# Nanobody design against archaeal ribosomal protein L30

The binder covered a patch of helices and adjoining loops on the archaeal 50S ribosomal protein L30, where charged side chains lie among nonpolar ones. All structures and all gains or losses in binding described here were computed, and none was checked by experiment.

Target sequence: MKIAIVKVRGRRNISPRIAKTLELLNLERTNNCVVIEDTPQNMGMVQVCKDYITYGPIGEKTLFELLRKRGEKGGRKLREVMEEEEIKQATSKIMHEEKVQNFADPVFRLHPPGKGYKNIKKPAPEGDLGRRNEMDSLVKKMM

Starting nanobody (VHH): QVQLQESGGGLVQPGGSLRLSCAASGTIDGSFRMGWYRQAPGKERELVASILGSSITFYAESVEGRFTISRDNVKNTLYLQMNSLKPEDTAMYYCRDGFTRSWGQGTQVTVSS

Here is the predicted structure of the unmutated complex.
Amino acid sequence: MKIAIVKVRGRRNISPRIAKTLELLNLERTNNCVVIEDTPQNMGMVQVCKDYITYGPIGEKTLFELLRKRGEKGGRKLREVMEEEEIKQATSKIMHEEKVQNFADPVFRLHPPGKGYKNIKKPAPEGDLGRRNEMDSLVKKMM
Amino acid sequence: QVQLQESGGGLVQPGGSLRLSCAASGTIDGSFRMGWYRQAPGKERELVASILGSSITFYAESVEGRFTISRDNVKNTLYLQMNSLKPEDTAMYYCRDGFTRSWGQGTQVTVSS
């Protein structure tokens, strides 16, 4: 199953283990987003970083809009170098088995969400950290 | 800058086959997308097939299962194998490099009895 992961906060004094794990996930900058499979390995890395990220299932429609609006390859927007139908087919392939990096750069640089985050120091639903069921709505606010 | 030259078009009967080639001169990013488009008289240019890198392919629904796109990154050449051709496949066929967005001059494919 594909999940989206967003880095919601940064700290100067992140432990070396957490900092390295964020780097391996391509989540070095706040508001960066990645879309990856929920493998045991990836979920292990997510748990190491739980105090700095939010994550959850991403829907096909949301991934399509993410690729179309924010996807890049080689310094170009995907929508400048791919037809919309190709982006739809790429989205379907990613939702089934392919990796984002087969089609685009592996990280999406997003804006902060409209109206900002609730609380970057507390877990959902009171704050923004950790697993959430409504990941699509967050990602849409950040496009 | 890249220059693209299509070849292999022609007149063929329904059910026939043609193989289009697109030779690229200049610098091509072999990891990047290339594609075939077609334009029939009075219609907009439409995507027929594209390939990303050497193996990830995309096809229009109207040609799925009949056409095969491939590329040879050593020769900088893009191919379109067209089988089971139909009169509605009649069009000018264009090659396009996705990175530079360059177009070739086109090659005519005419399917008629």

Residues are numbered sequentially along each chain, not by an antibody scheme. Every candidate was made from the best design so far and compared with it.

## S50D

With S50D in CDR2, the first candidate was predicted to bind worse than the start. Neither could be placed reliably on the target, so no contacts explain the cost of the added negative charge. Ser50 stayed.

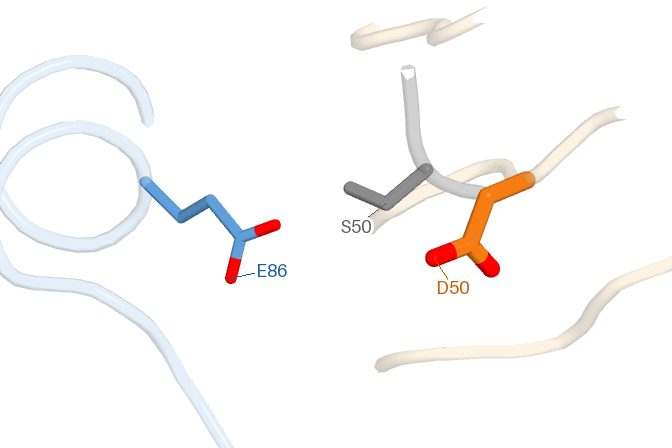
S50D near target Glu86, with the old side chain in gray, the new one in orange and target residues in blue, as in all close-ups. Throughout, dashed lines are the polar contacts of just the one model drawn; only those that persist from model to model count as bonds in the text.

## R33P/I56V

Predicted binding was greatly improved by R33P in CDR1 together with I56V in CDR2. The binder now had a defined position, with Pro33 against target Met82 and Glu86, and Val56 against target Phe103. Proline is compact and restrains a loop, which may suit this spot better than a long, charged arginine, but this candidate could not separate the two changes. Both were carried forward.

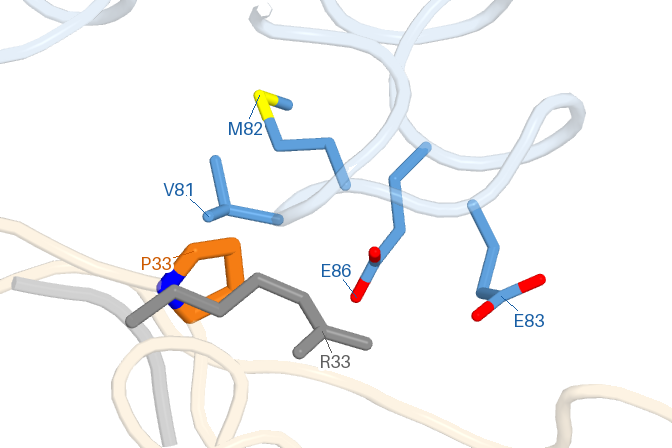
R33P with target Val81, Met82, Glu83 and Glu86.

## P33A

The P33A candidate was predicted to bind worse. Alanine made a backbone hydrogen bond with target Val81 but gave up proline's contacts with Met82 and Glu86. Other binder residues shifted too: Phe32 moved from target Lys73 toward Arg76 and Glu80, Leu52 moved from Phe103 to Lys73, and Tyr37 left Glu83. The proline ring probably both filled space and held CDR1 in shape, and it was kept.

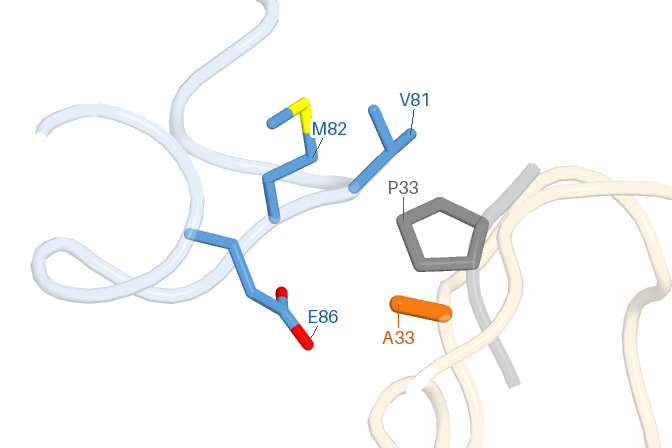
P33A with target Val81, Met82 and Glu86.

## F99M

F99M in CDR3 left predicted binding essentially unchanged. Either residue hydrogen-bonded to target Arg76 through its own backbone, which likely made the side chain less important. Phe99 remained.

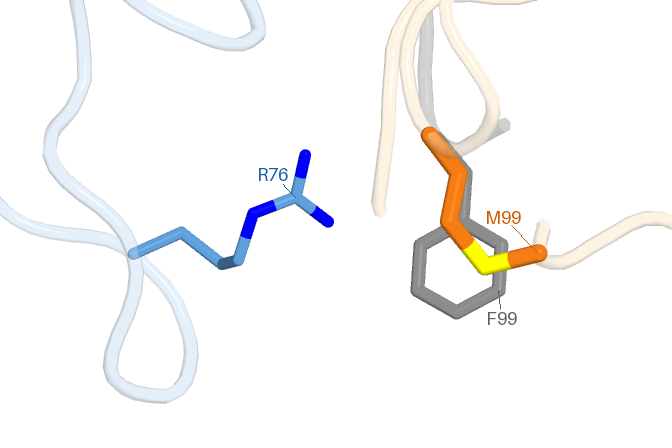
F99M beside target Arg76.

## F58Y

F58Y in CDR2 sharply reduced predicted binding. Phe58 had nestled among target Glu86, Gln89, Ala90, Lys93 and Phe103, whereas the tyrosine variant had no dependable placement. Such a surrounded ring may have no room or bonding partner for an added hydroxyl. The change was dropped.

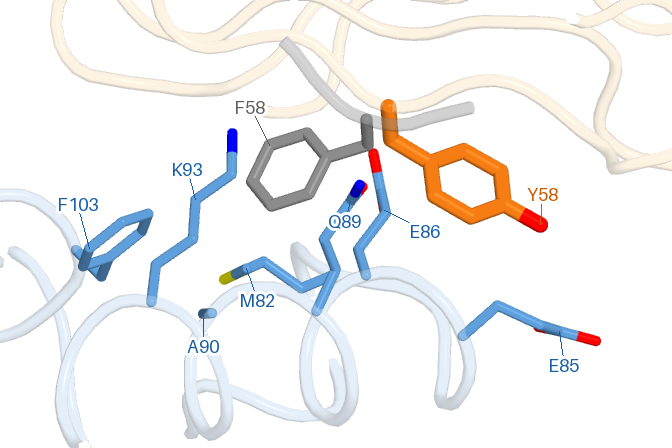
F58Y among target residues including Glu86, Gln89, Ala90, Lys93 and Phe103.

## F32Y

The candidate with F32Y in CDR1 was predicted to bind better. Tyrosine kept the ring's contacts with target Lys73 and Val81, and the backbone of neighboring Ser31 gained a hydrogen bond to Lys73. The hydroxyl may have helped settle CDR1 against this polar target loop, although it showed no bond of its own in this model. This became the best design so far.

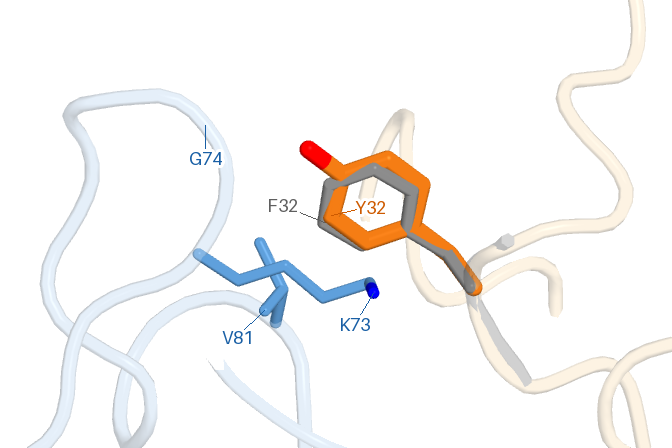
F32Y with target Lys73, Gly74 and Val81.

## Y32H

With Y32H, predicted binding fell steeply. Tyr32 had lain against target Lys73 and Val81, but with histidine the complex was no longer well defined. The smaller, more polar ring presumably covered that surface poorly, and Tyr32 stayed.

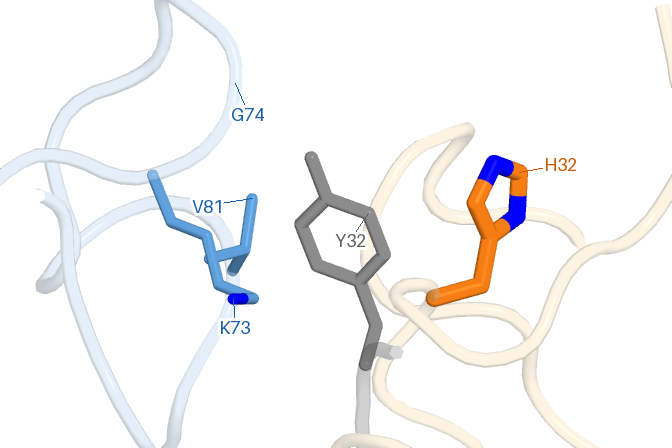
Y32H with target Lys73, Gly74 and Val81.

## S50T

S50T made little difference to predicted binding. Threonine preserved serine's hydrogen bond to target Glu86, though not its close packing there. Binder Leu52 gained contact with Glu86, Val56 reached Glu98, and Arg96 bonded to the Val81 backbone, while Pro33 lost Glu86 and Phe58 lost Glu86 and Ala90. These shifts seem to have balanced out, and Ser50 was retained.

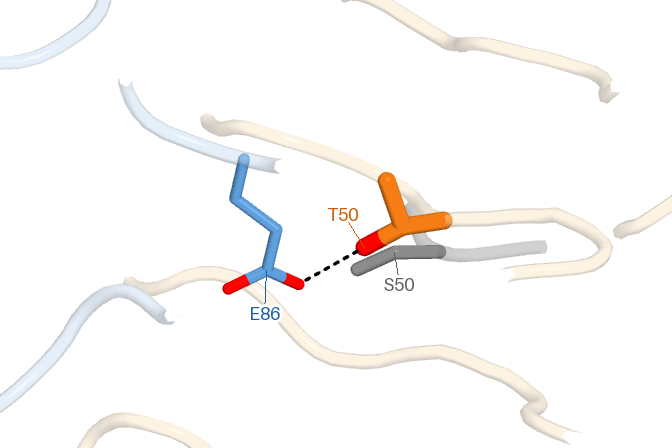
S50T beside target Glu86.

## F58W/G98S

Combining F58W in CDR2 with G98S in CDR3 gave a candidate predicted to bind far worse. Phe58 had fitted between the target's Glu86 to Lys93 stretch and Phe103, and Gly98 had just grazed Glu80 and Val81. The variant could not be positioned reliably. Both changes added bulk and either could have caused crowding, so neither can be blamed alone. Both were discarded.

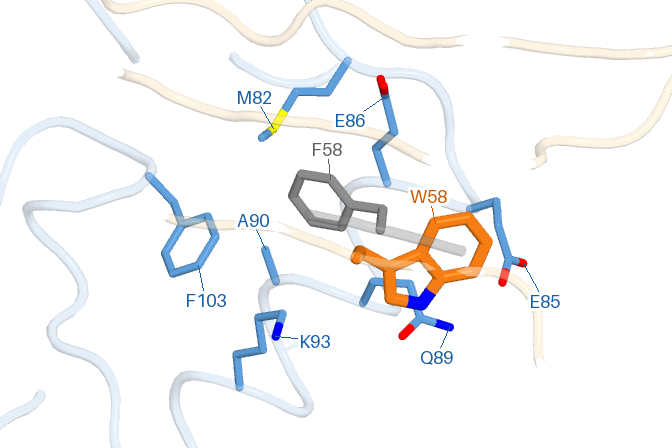
F58W among target residues including Glu86, Gln89, Ala90, Lys93 and Phe103.

## S50H

Predicted binding was strongly reduced by S50H. Serine had sat against target Glu86 and hydrogen-bonded to it, while the histidine variant lacked a clear binding mode. Ser50 stayed. The position appears to need a small, neutral hydroxyl side chain: threonine supplied one, histidine was probably too bulky, and aspartate would put a negative charge beside the glutamate.

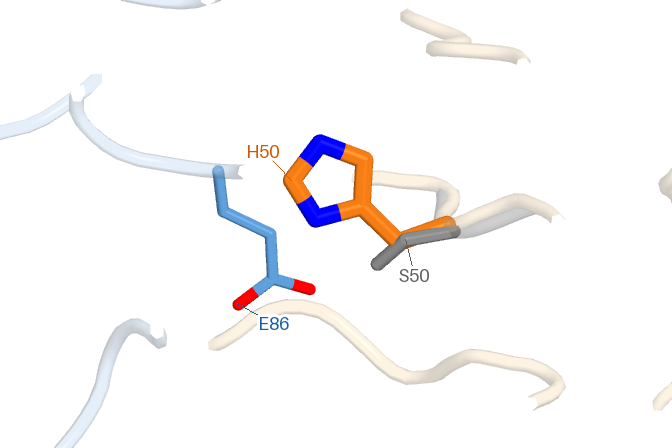
S50H, laid onto the earlier design's pose, beside target Glu86.

## R96E

The charge reversal R96E in CDR3 was predicted to bind much worse. Arg96 had formed a salt bridge with target Glu83, and with glutamate no trustworthy complex emerged. Attraction had probably turned into repulsion, and Arg96 was kept.

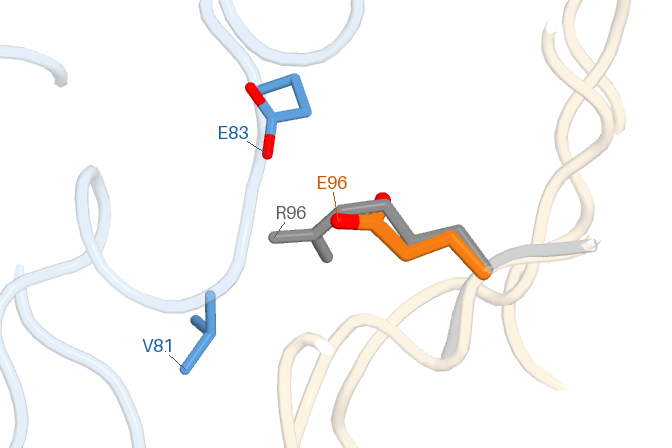
R96E, laid onto the earlier design's pose, with target Val81 and Glu83.

## S31I

S31I in CDR1 improved predicted binding. Serine's backbone hydrogen bond to target Lys73 gave way to isoleucine resting against that lysine, whose long carbon stem can accommodate a nonpolar neighbor. Binder Tyr32 gained a hydrogen bond to the Gly74 backbone and contact with Arg76, and framework Tyr37 bonded to Glu83. Binder Arg101 also moved away from the like-charged Arg76, while Leu47 lost contact with Glu85 and Ser50 sat less closely against Glu86. The benefit may have come largely from this resettling, and Ile31 was carried forward.

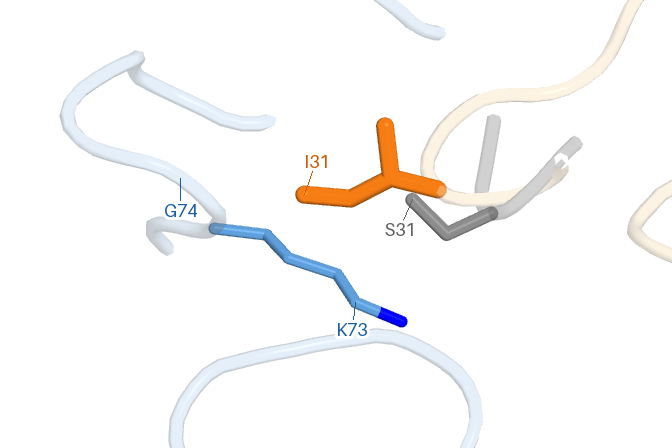
S31I with target Lys73 and Gly74.

## Y59R

The Y59R candidate, changed in CDR2, was predicted to bind worse. Its backbone hydrogen bond to target Gln89 survived, so the cost seems to have been indirect. Binder Tyr37 switched its hydrogen bond from Glu83 to Glu86, Leu47 slid from Glu86 to Glu85, and Phe58 picked up Met82. Tyr59 was retained.

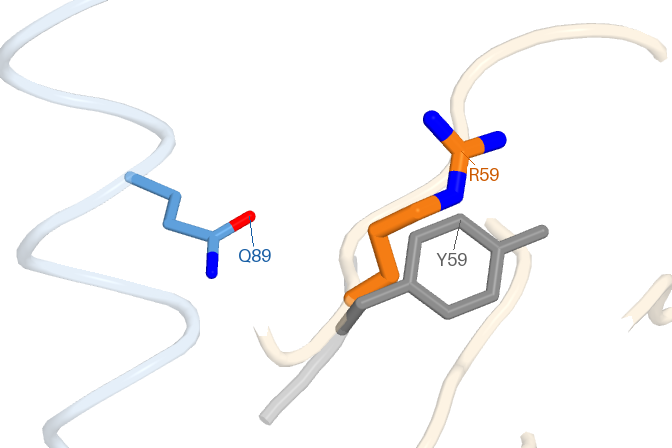
Y59R beside target Gln89.

## Y32F

Going back to phenylalanine with Y32F caused a large drop in predicted binding. The ring still touched target Lys73, Arg76 and Val81, but the hydrogen bonds that Tyr32 now made to the backbone of Lys73 and Gly74 were gone. A new bond from binder Arg101 to the Glu80 backbone did not compensate. Since only the hydroxyl was removed, it likely anchored CDR1 to this loop. Tyr32 stayed.

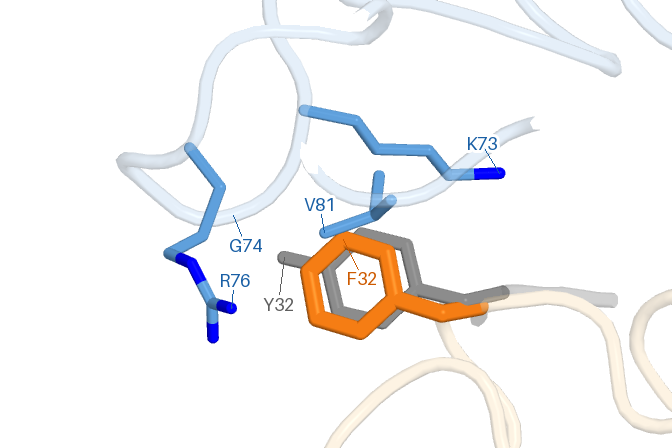
Y32F with target Lys73, Gly74, Arg76 and Val81.

## Y32Q

Y32Q was predicted to bind far worse and was not kept. In place of tyrosine's hydrogen bonds and ring contacts along the target's Lys73 loop and Val81, there was no settled interface. Glutamine can form hydrogen bonds but is flexible and has no ring. Together with the phenylalanine and histidine results, this suggests that the site needs both the ring and the hydroxyl at its tip.

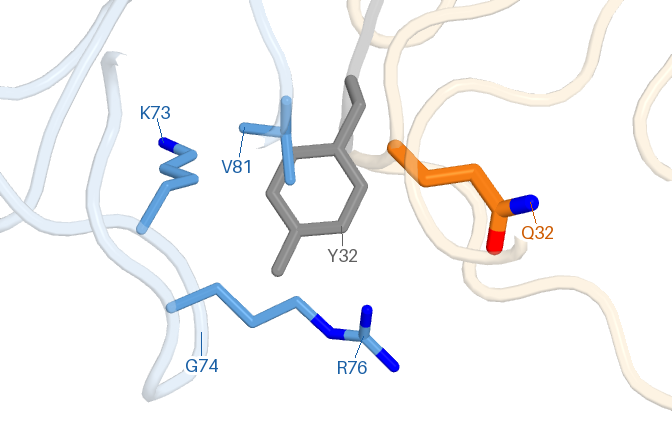
Y32Q with target Lys73, Gly74, Arg76 and Val81.

## V56I

Restoring the original residue with V56I improved predicted binding, and the change was adopted. Isoleucine kept valine's contacts with target Lys93 and Phe103 and also reached Asn102, so its extra carbon probably filled the space better. This suggests that Pro33 drove the earlier gain from R33P/I56V, although the surrounding design had since changed.

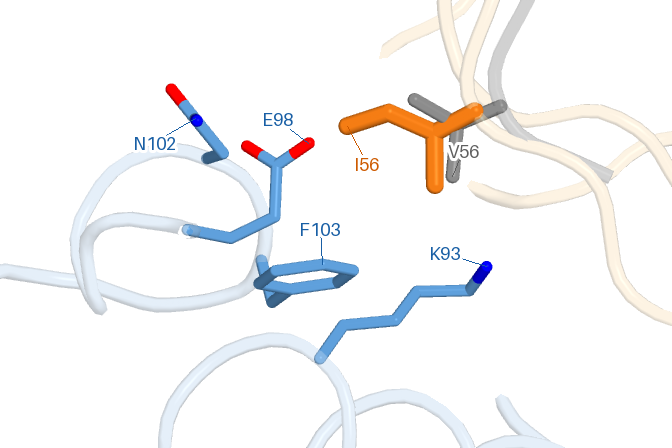
V56I with target Lys93, Glu98, Asn102 and Phe103.

## G30D

Predicted binding was about the same with G30D in CDR1. Neither glycine nor aspartate made lasting contact with the target, which probably explains why the charge was tolerated. Gly30 remained.

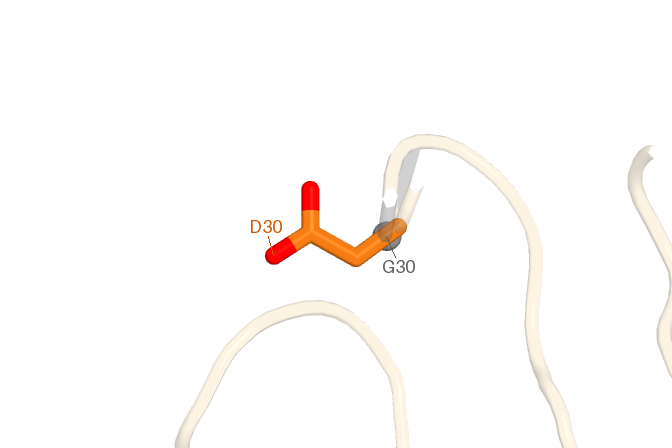
G30D, with no target residue close enough to be drawn.

## I31Q

I31Q reduced predicted binding. In this comparison Ile31 only brushed target Lys73 and Gly74, and glutamine brushed Lys73 alone. The clearer losses lay elsewhere: binder Tyr32 lost its bond to the Gly74 backbone, Tyr37 its bond to Glu83, and Ile56 its contact with Asn102. Isoleucine thus seems to help mainly by positioning other residues, which neither serine nor glutamine did as well. It was kept.

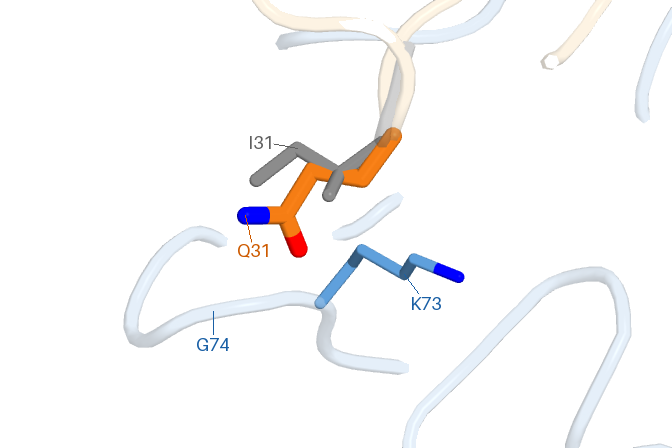
I31Q with target Lys73 and Gly74.

## The resulting design

The best design overall was the V56I candidate, which differed from the start by S31I/F32Y/R33P. It was predicted to bind far better than the start and had a well-defined modelled interface.

Final sequence: QVQLQESGGGLVQPGGSLRLSCAASGTIDGIYPMGWYRQAPGKERELVASILGSSITFYAESVEGRFTISRDNVKNTLYLQMNSLKPEDTAMYYCRDGFTRSWGQGTQVTVSS

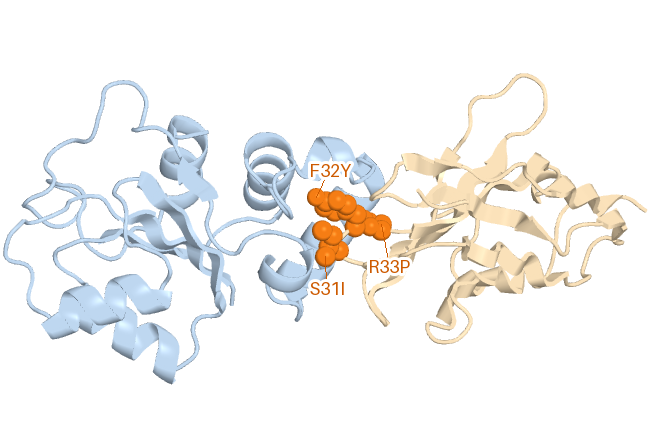
The whole final complex, with the target in pale blue, the binder in pale orange and side chains that differ from the start as orange spheres.

## What this target wants from a binder

In CDR1, the predictions favor nonpolar, branched Ile31, then Tyr32 to cover target Lys73, Arg76 and Val81 and bond to the loop backbone, then rigid Pro33 against Met82 and Glu86. In CDR2, they favor a small hydroxyl residue at 50 facing Glu86, isoleucine at 56 beside Lys93, Asn102 and Phe103, and phenylalanine at 58 against the helix carrying Ala90.

Framework Tyr37 and Leu47 met the acidic Glu83 and Glu86 region, and Leu52 touched Phe103, but none of these was varied. Binder residues 57, 59 and 99 bonded through their backbones, though tyrosine was still favored over arginine at 59. Positions 30 and 99 tolerated the changes tried.

The predictions argue against acidic residues at 50 or 96, bulk at 50, a hydroxyl on the ring at 58, alanine at 33, serine or glutamine at 31, and any replacement for Tyr32 that lacks its ring or its hydroxyl.